Minibinder edits against a bacterial DUF1905 domain-containing protein

The target is a DUF1905 domain-containing protein from bacteria.

Target sequence: MRYNLRGKVWIYPGEAAWRFVNVSKQAARDIKENFGDSRRGFGSIPVTVKVGKTIWNTSIFPDSRSGTYLLPLKKEVRVEEGILAGKQLRYALTIRT

Starting binder: SDAMLDGIVESYSALLKQAKDEDEIKDAISIVVDLARINGPSITDKQAKRLKKKAEDYVKKLQ

Structure prediction before any mutation:
Amino acid sequence: MRYNLRGKVWIYPGEAAWRFVNVSKQAARDIKENFGDSRRGFGSIPVTVKVGKTIWNTSIFPDSRSGTYLLPLKKEVRVEEGILAGKQLRYALTIRT
Amino acid sequence: SDAMLDGIVESYSALLKQAKDEDEIKDAISIVVDLARINGPSITDKQAKRLKKKAEDYVKKLQ
């Protein structure tokens, strides 16, 4: 299953200033219904992510505060694709089950 | 139990694997503990300290 998404890039407070986007609420509901599995501890889901021409593997992590998932944005990808905090990011997720 | 805490570290391993420098590692470990407390079962402060140690140990193995 592939999801084509948009989200605002935000900064997790700290010295390294890790960057994330939240998966949309609609996509998060669909992912929970189709791929949600409490057996995987705290519901993290392995994904392949595409931004522009760059593809990498990571996981999305539950965010019970928003009812969605967090996607960490790898520094190498941010530099390569010009990803900036405060801006909308277009990305694709493919669930790796 | 320690099995639960090990499971938490494994669940967040993709974040820990991305951390390269000292600041990224320190913050990634802190994020794992924060998210585990927000999203997971209630853990005591003692368990949170053990979780932090286990995440630190996990990152050391990656190096």

Nothing here was tested in the laboratory: all structures and all effects on binding are computed predictions.

Step 1. The starting binder receives A14H and I31L. A14, in helix 1, rests against target T58 and S59, while I31, in helix 2, packs against target Y12, W18 and F20. Our model suggests that the pair greatly hinders recognition of the target. No reliable bound arrangement emerges, so the new contacts are unknown. Histidine may be too large for the space alanine fills, or leucine may fit the aromatic patch poorly. Neither edit is kept.

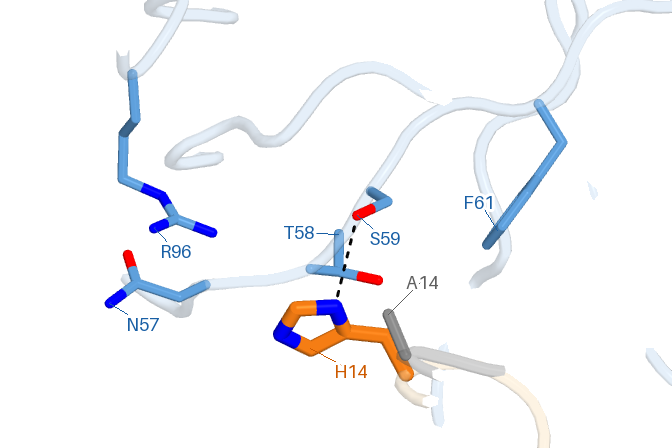
A14H with target N57, T58, S59, F61 and R96; close-ups show the old side chain in gray, the new one in orange and target residues in blue. Dashes in these pictures mark polar contacts in a single prediction; the discussion ignores those that don't recur across predictions.

Step 2. The edits are L15V in helix 1 and L35I and I38E in helix 2. L15 packs against target W18, F20, F61 and P72, L35 meets target L70, and I38 lies against target R65 with a backbone hydrogen bond to S64. Given these edits, the binder is predicted to bind much worse. V15 no longer reaches target F20, I35 only grazes F61, P62 and L70, and E38 keeps the backbone bond but leaves R65. Thinner hydrophobic packing is a plausible cause, and the starting design stands.

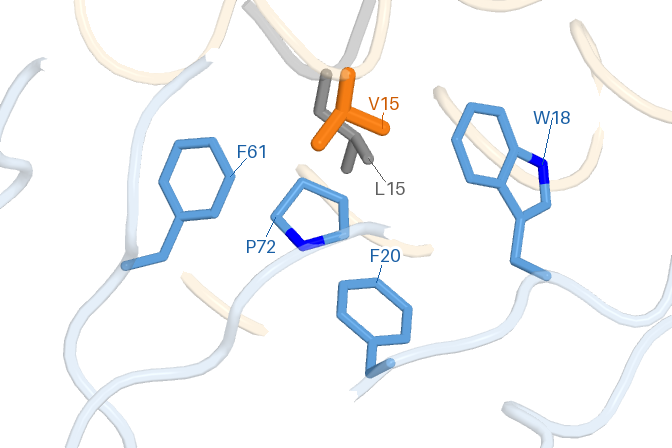
L15V with target W18, F20, F61 and P72.

Step 3. E24Q is combined with I31L, both in helix 2. E24 lies against target A16 and W18 and forms a backbone hydrogen bond with W18, which I31 also touches. Predicted affinity falls sharply. Q24 retains only target A16, and L31 only Y12 and F20, while binder L35 loses target L70. Both edited positions let go of the target tryptophan, which suggests that covering it matters. The edits are discarded.

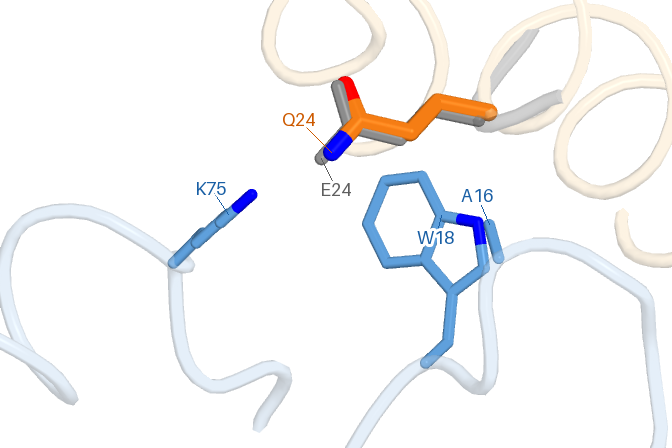
E24Q with target A16, W18 and K75.

Step 4. Two binder isoleucines are exchanged through I8L and I38L. I8, in helix 1, contacts target F42, and I38 contacts target S64 and R65. The binder bearing these edits is predicted to outperform the starting design. L8 still meets F42, and L38 stays against R65 without the backbone bond to S64. The contacts do not explain the gain, although leucine generally suits a helix better than β-branched isoleucine. This becomes the best design so far.

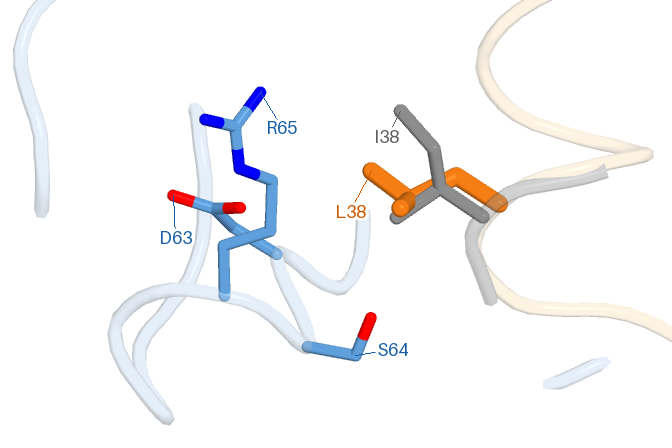
I38L with target D63, S64 and R65.

Step 5. The next edits are Q18E and L38R. Q18, in helix 1, hydrogen-bonds to target T58 and touches W18 and K74, while L38 leans on target R65. Against the target, the pair makes for a better binder in the model. E18 keeps T58 and K74 but leaves W18, and its negative charge may suit the neighboring lysine. R38 restores the backbone bond to target S64 and packs along R65 despite their like charges. Either edit could be responsible, and both are carried forward.

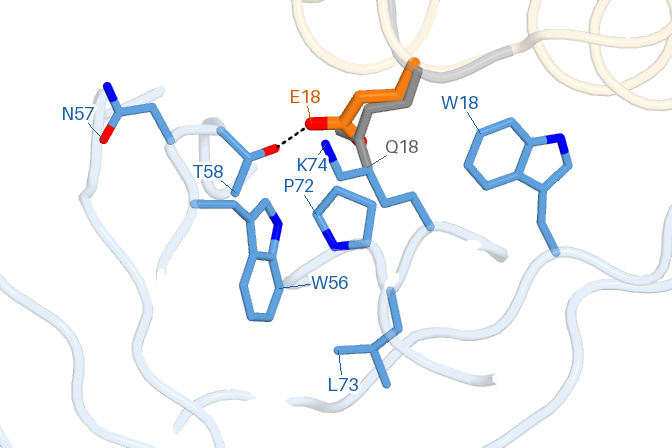
Q18E with target W18, W56, N57, T58, P72, L73 and K74.

Step 6. L8Y and I31V alter the residue facing target F42 and the one facing target Y12, W18 and F20, respectively. In their presence, predicted binding is diminished relative to the best design so far. Y8 still meets F42, but the smaller V31 loses W18, as leucine did in step 3. Binder P41 also parts from target F42, and binder N39 stops packing on target P62. Poorer filling of the aromatic patch may contribute, and both edits are dropped.

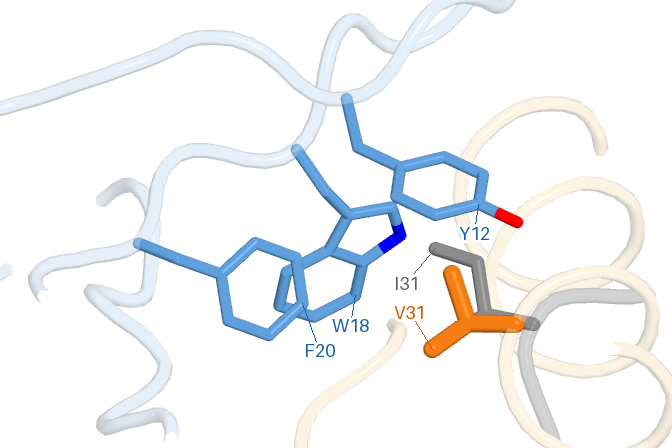
I31V with target Y12, W18 and F20.

Step 7. R38N is made together with R50K and D57K. R38 contacts target S64 and R65, whereas R50 and D57, in helix 3, have no lasting contact with the target. Our model suggests that this set hinders recognition. N38 keeps the backbone bond to S64 but loses R65, and both lysines stay clear of the interface. The lost packing may matter, as may the added positive charge on helix 3. The step 5 design is retained.

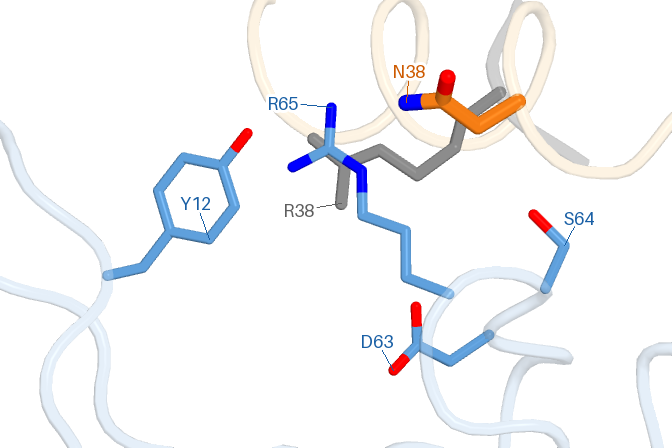
R38N with target Y12, D63, S64 and R65.

Step 8. The edits are D2E, D27G and G40Q. D2 in helix 1 and G40 in the loop after helix 2 make no persistent target contact. D27, in helix 2, touches target G14 and A16 and hydrogen-bonds to the backbone of E15 and A16. Given these edits, the binder is predicted to bind better. E2 stays off the interface, G27 only brushes target E15 and W18, and Q40 now packs against target F42. Binder K26 reaches target E15, and binder R38 gains a hydrogen bond to target Y12. Extra cover for F42 and removal of an acid near E15 may outweigh the lost bonds. All three edits join the best design so far.

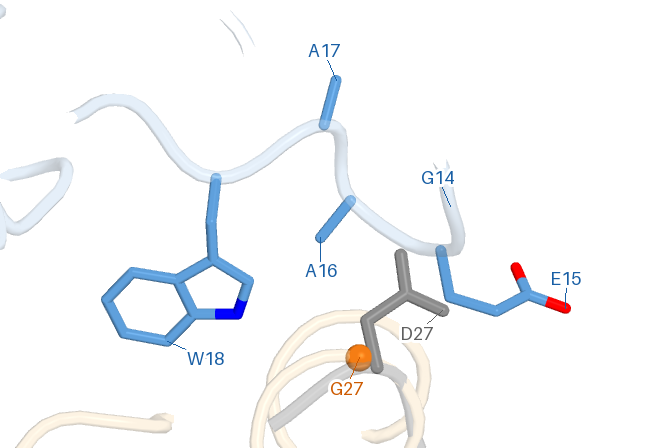
D27G with target G14, E15, A16, A17 and W18.

Step 9. R38W and Q40I are applied next. R38 now hydrogen-bonds to target Y12 and forms a salt bridge with D63, in addition to contacting S64 and R65, and Q40 lies on target F42. The affinity prediction moves down. W38 packs against Y12 and R65 and keeps the backbone bond, but loses the Y12 hydrogen bond and the salt bridge. I40 still meets F42, and binder L35 shifts from target L70 to F61. A bulky ring may suit this polar loop poorly, though I40 could share the blame. Neither edit is adopted.

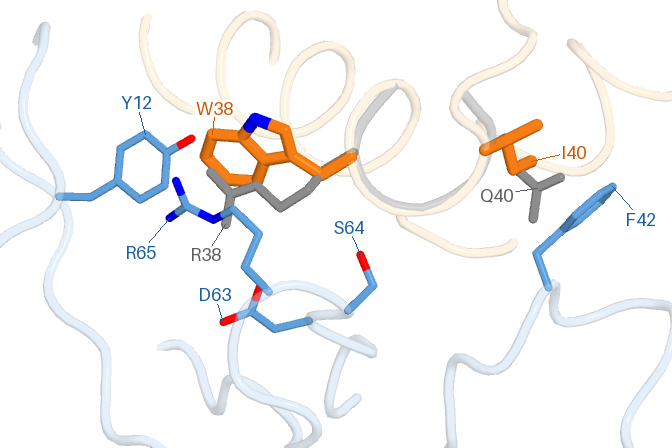
R38W and Q40I with target Y12, F42, D63, S64 and R65.

Step 10. Helix 1 receives L8I and E18F. L8 contacts target F42, while E18 hydrogen-bonds to target T58 and lies against K74. This binder is expected to underperform the best design so far. I8 keeps F42, and F18 packs against W18, T58 and K74 but cannot form the hydrogen bond. A polar partner may serve T58 and K74 better than a ring does, or reverting position 8 may undo part of the gain in step 4. Both edits are set aside.

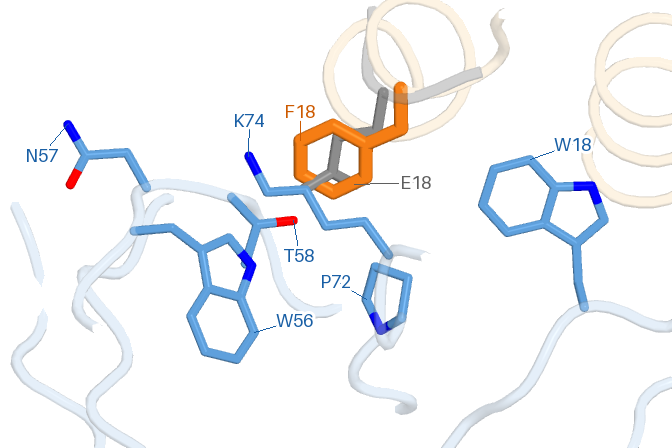
E18F with target W18, W56, N57, T58, P72 and K74.

Step 11. E10W and S11A change adjacent residues of helix 1. E10 has no regular target partner, while S11 touches target F42 and makes both backbone and side-chain hydrogen bonds with S44. Against the target, the pair makes for an essentially unchanged binder in the model. A11 loses only the side-chain bond. W10 packs against target R40 and forms a backbone bond with it, and binder S13 also bonds to R40. These gains may offset the loss, or none may matter much. The step 8 design stays.

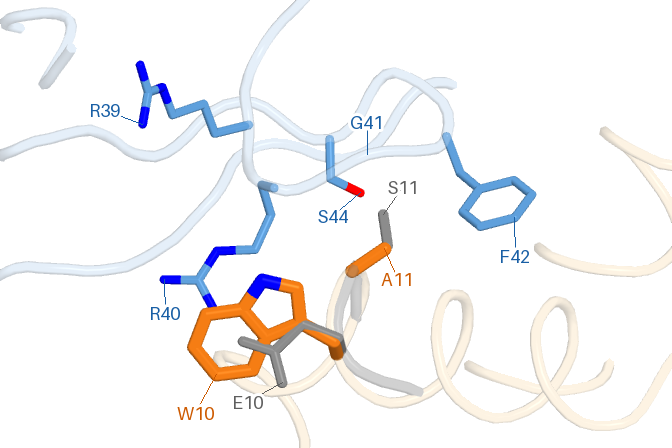
S11A and E10W with target R39, R40, G41, F42 and S44.

Step 12. L8Q and I31H replace the residues packed against target F42 and against target Y12, W18 and F20. In their presence, modelled binding appears diminished. Q8 still touches F42, and H31 keeps the aromatic contacts while adding a hydrogen bond to target E15. Binder K26 loses target E15, and binder D21 gains a salt bridge with target K75. Polar groups probably pay a desolvation cost against these rings even when contact is preserved. The edits are not kept.

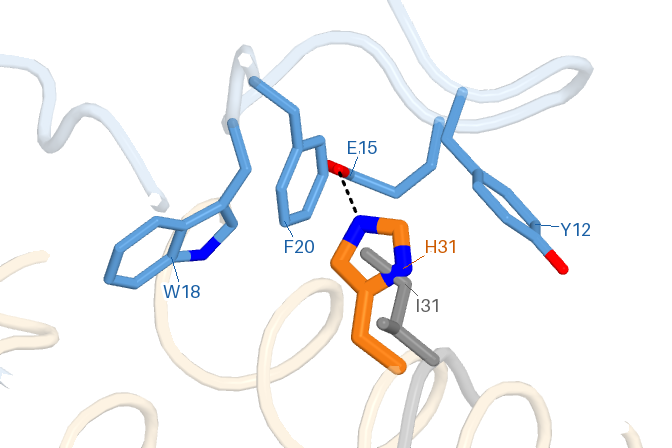
I31H with target Y12, E15, W18 and F20.

Step 13. The edits are G7D, A19V and K26N. G7, in helix 1, grazes target F42; A19, in the loop after that helix, grazes target W18; and K26 lies against target E15. Our model suggests that they hinder recognition. D7 and V19 pack more fully against their aromatic neighbors, but N26 nearly loses E15, and binder E18 parts from target T58 and K74. The larger side chains may displace the binder, and a charge beside F42 may be costly. The set is rejected.

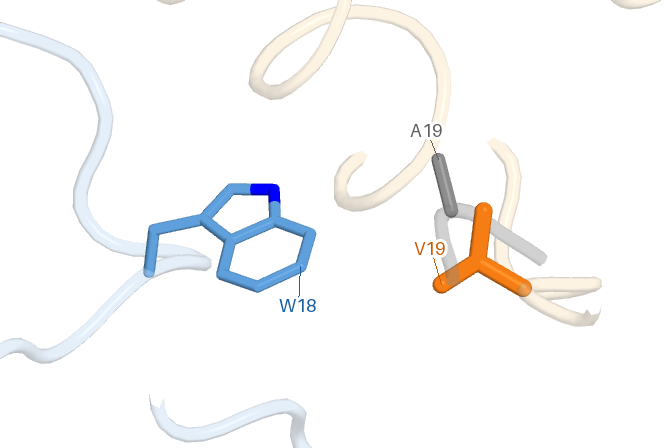
A19V with target W18.

Step 14. S11T is paired with E24D. S11 contacts target F42 and bonds to S44, and E24 contacts target A16 and W18. Given these edits, the binder is expected to bind worse. T11 trades its bonds with S44 for one to the F42 backbone. D24 keeps W18 and gains a salt bridge with target K75, but loses A16, while binder K26 loses target E15. The branched threonine or the shorter acid may shift the helices unfavorably. Neither is carried forward.

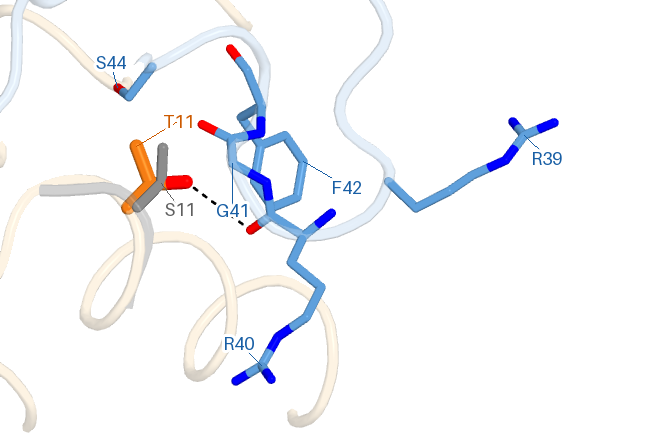
S11T with target R39, R40, G41, F42 and S44.

Step 15. G7M and L35R are introduced. G7 lies at the edge of target F42, and L35 packs against target L70. Predicted affinity declines. M7 packs against F42, and R35 touches target Y12 and L70 and forms a salt bridge with D63. Meanwhile binder E24 loses target A16, and binder K26 loses target E15. Placing a charge against L70 may cost more than the salt bridge returns, although M7 is not ruled out. The best design so far is unchanged.

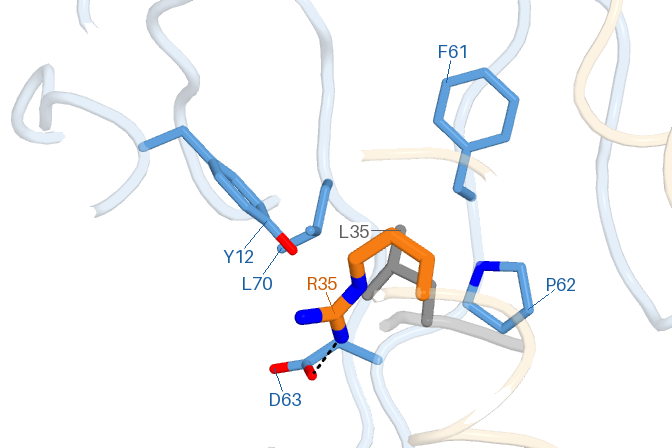
L35R with target Y12, F61, P62, D63 and L70.

Step 16. Y12H is combined with R38A. Binder Y12, in helix 1, packs against target F61, and R38 contacts target Y12, D63, S64 and R65. The binder bearing these edits is predicted to perform much like the best design so far. H12 keeps F61, and A38 retains only S64 and R65. Binder D34 gains a salt bridge with target R65, and binder S11 loses its side-chain bond to target S44. Arginine at position 38 thus seems dispensable here, perhaps because D34 compensates. The edits are not adopted.

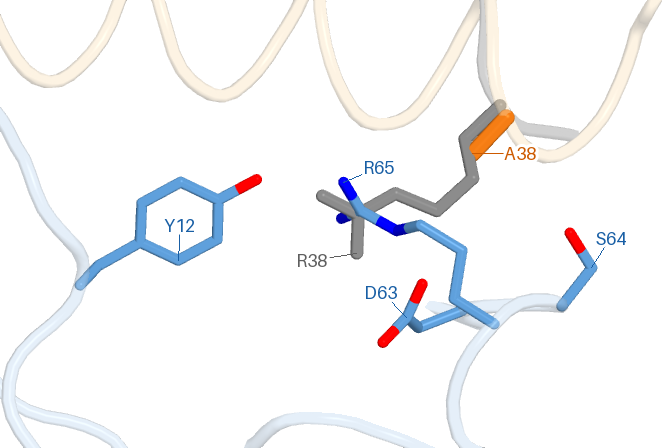
R38A with target Y12, D63, S64 and R65.

The best design overall comes from step 8 and differs from the start by D2E, I8L, Q18E, D27G, I38R and G40Q. It is predicted to bind far better than the starting binder, with a confidently modelled interface.

Final binder: SEAMLDGLVESYSALLKEAKDEDEIKGAISIVVDLARRNQPSITDKQAKRLKKKAEDYVKKLQ

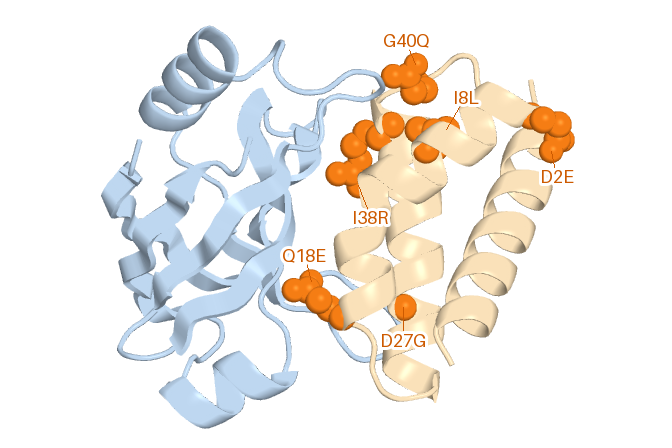
The whole final complex, with the target in pale blue, the binder in pale orange and side chains that differ from the start as orange spheres.

Because every step combines edits, preferences at single positions are inferred. The predictions favor an aliphatic core on the binder: L15 against target W18, F61 and P72, I31 against target Y12, W18 and F20, and L35 against target L70. Every variant that changes one of these fares worse, even with a conservative replacement. They also favor covering target F42 with binder L8 and Q40, and keeping binder E24 against target A16 and W18.

Around this core, the predictions favor small residues at binder positions 11 and 14, a ring at 12 against target F61, glutamate at 18 beside target T58 and K74, and glycine at 27 near target E15. Arginine at 38 suits the target surface around D63 to R65, although alanine is tolerated alongside Y12H. They disfavor polar or charged side chains in the hydrophobic core and edits that loosen the hold on target W18, and an added salt bridge does not by itself signal better predicted binding.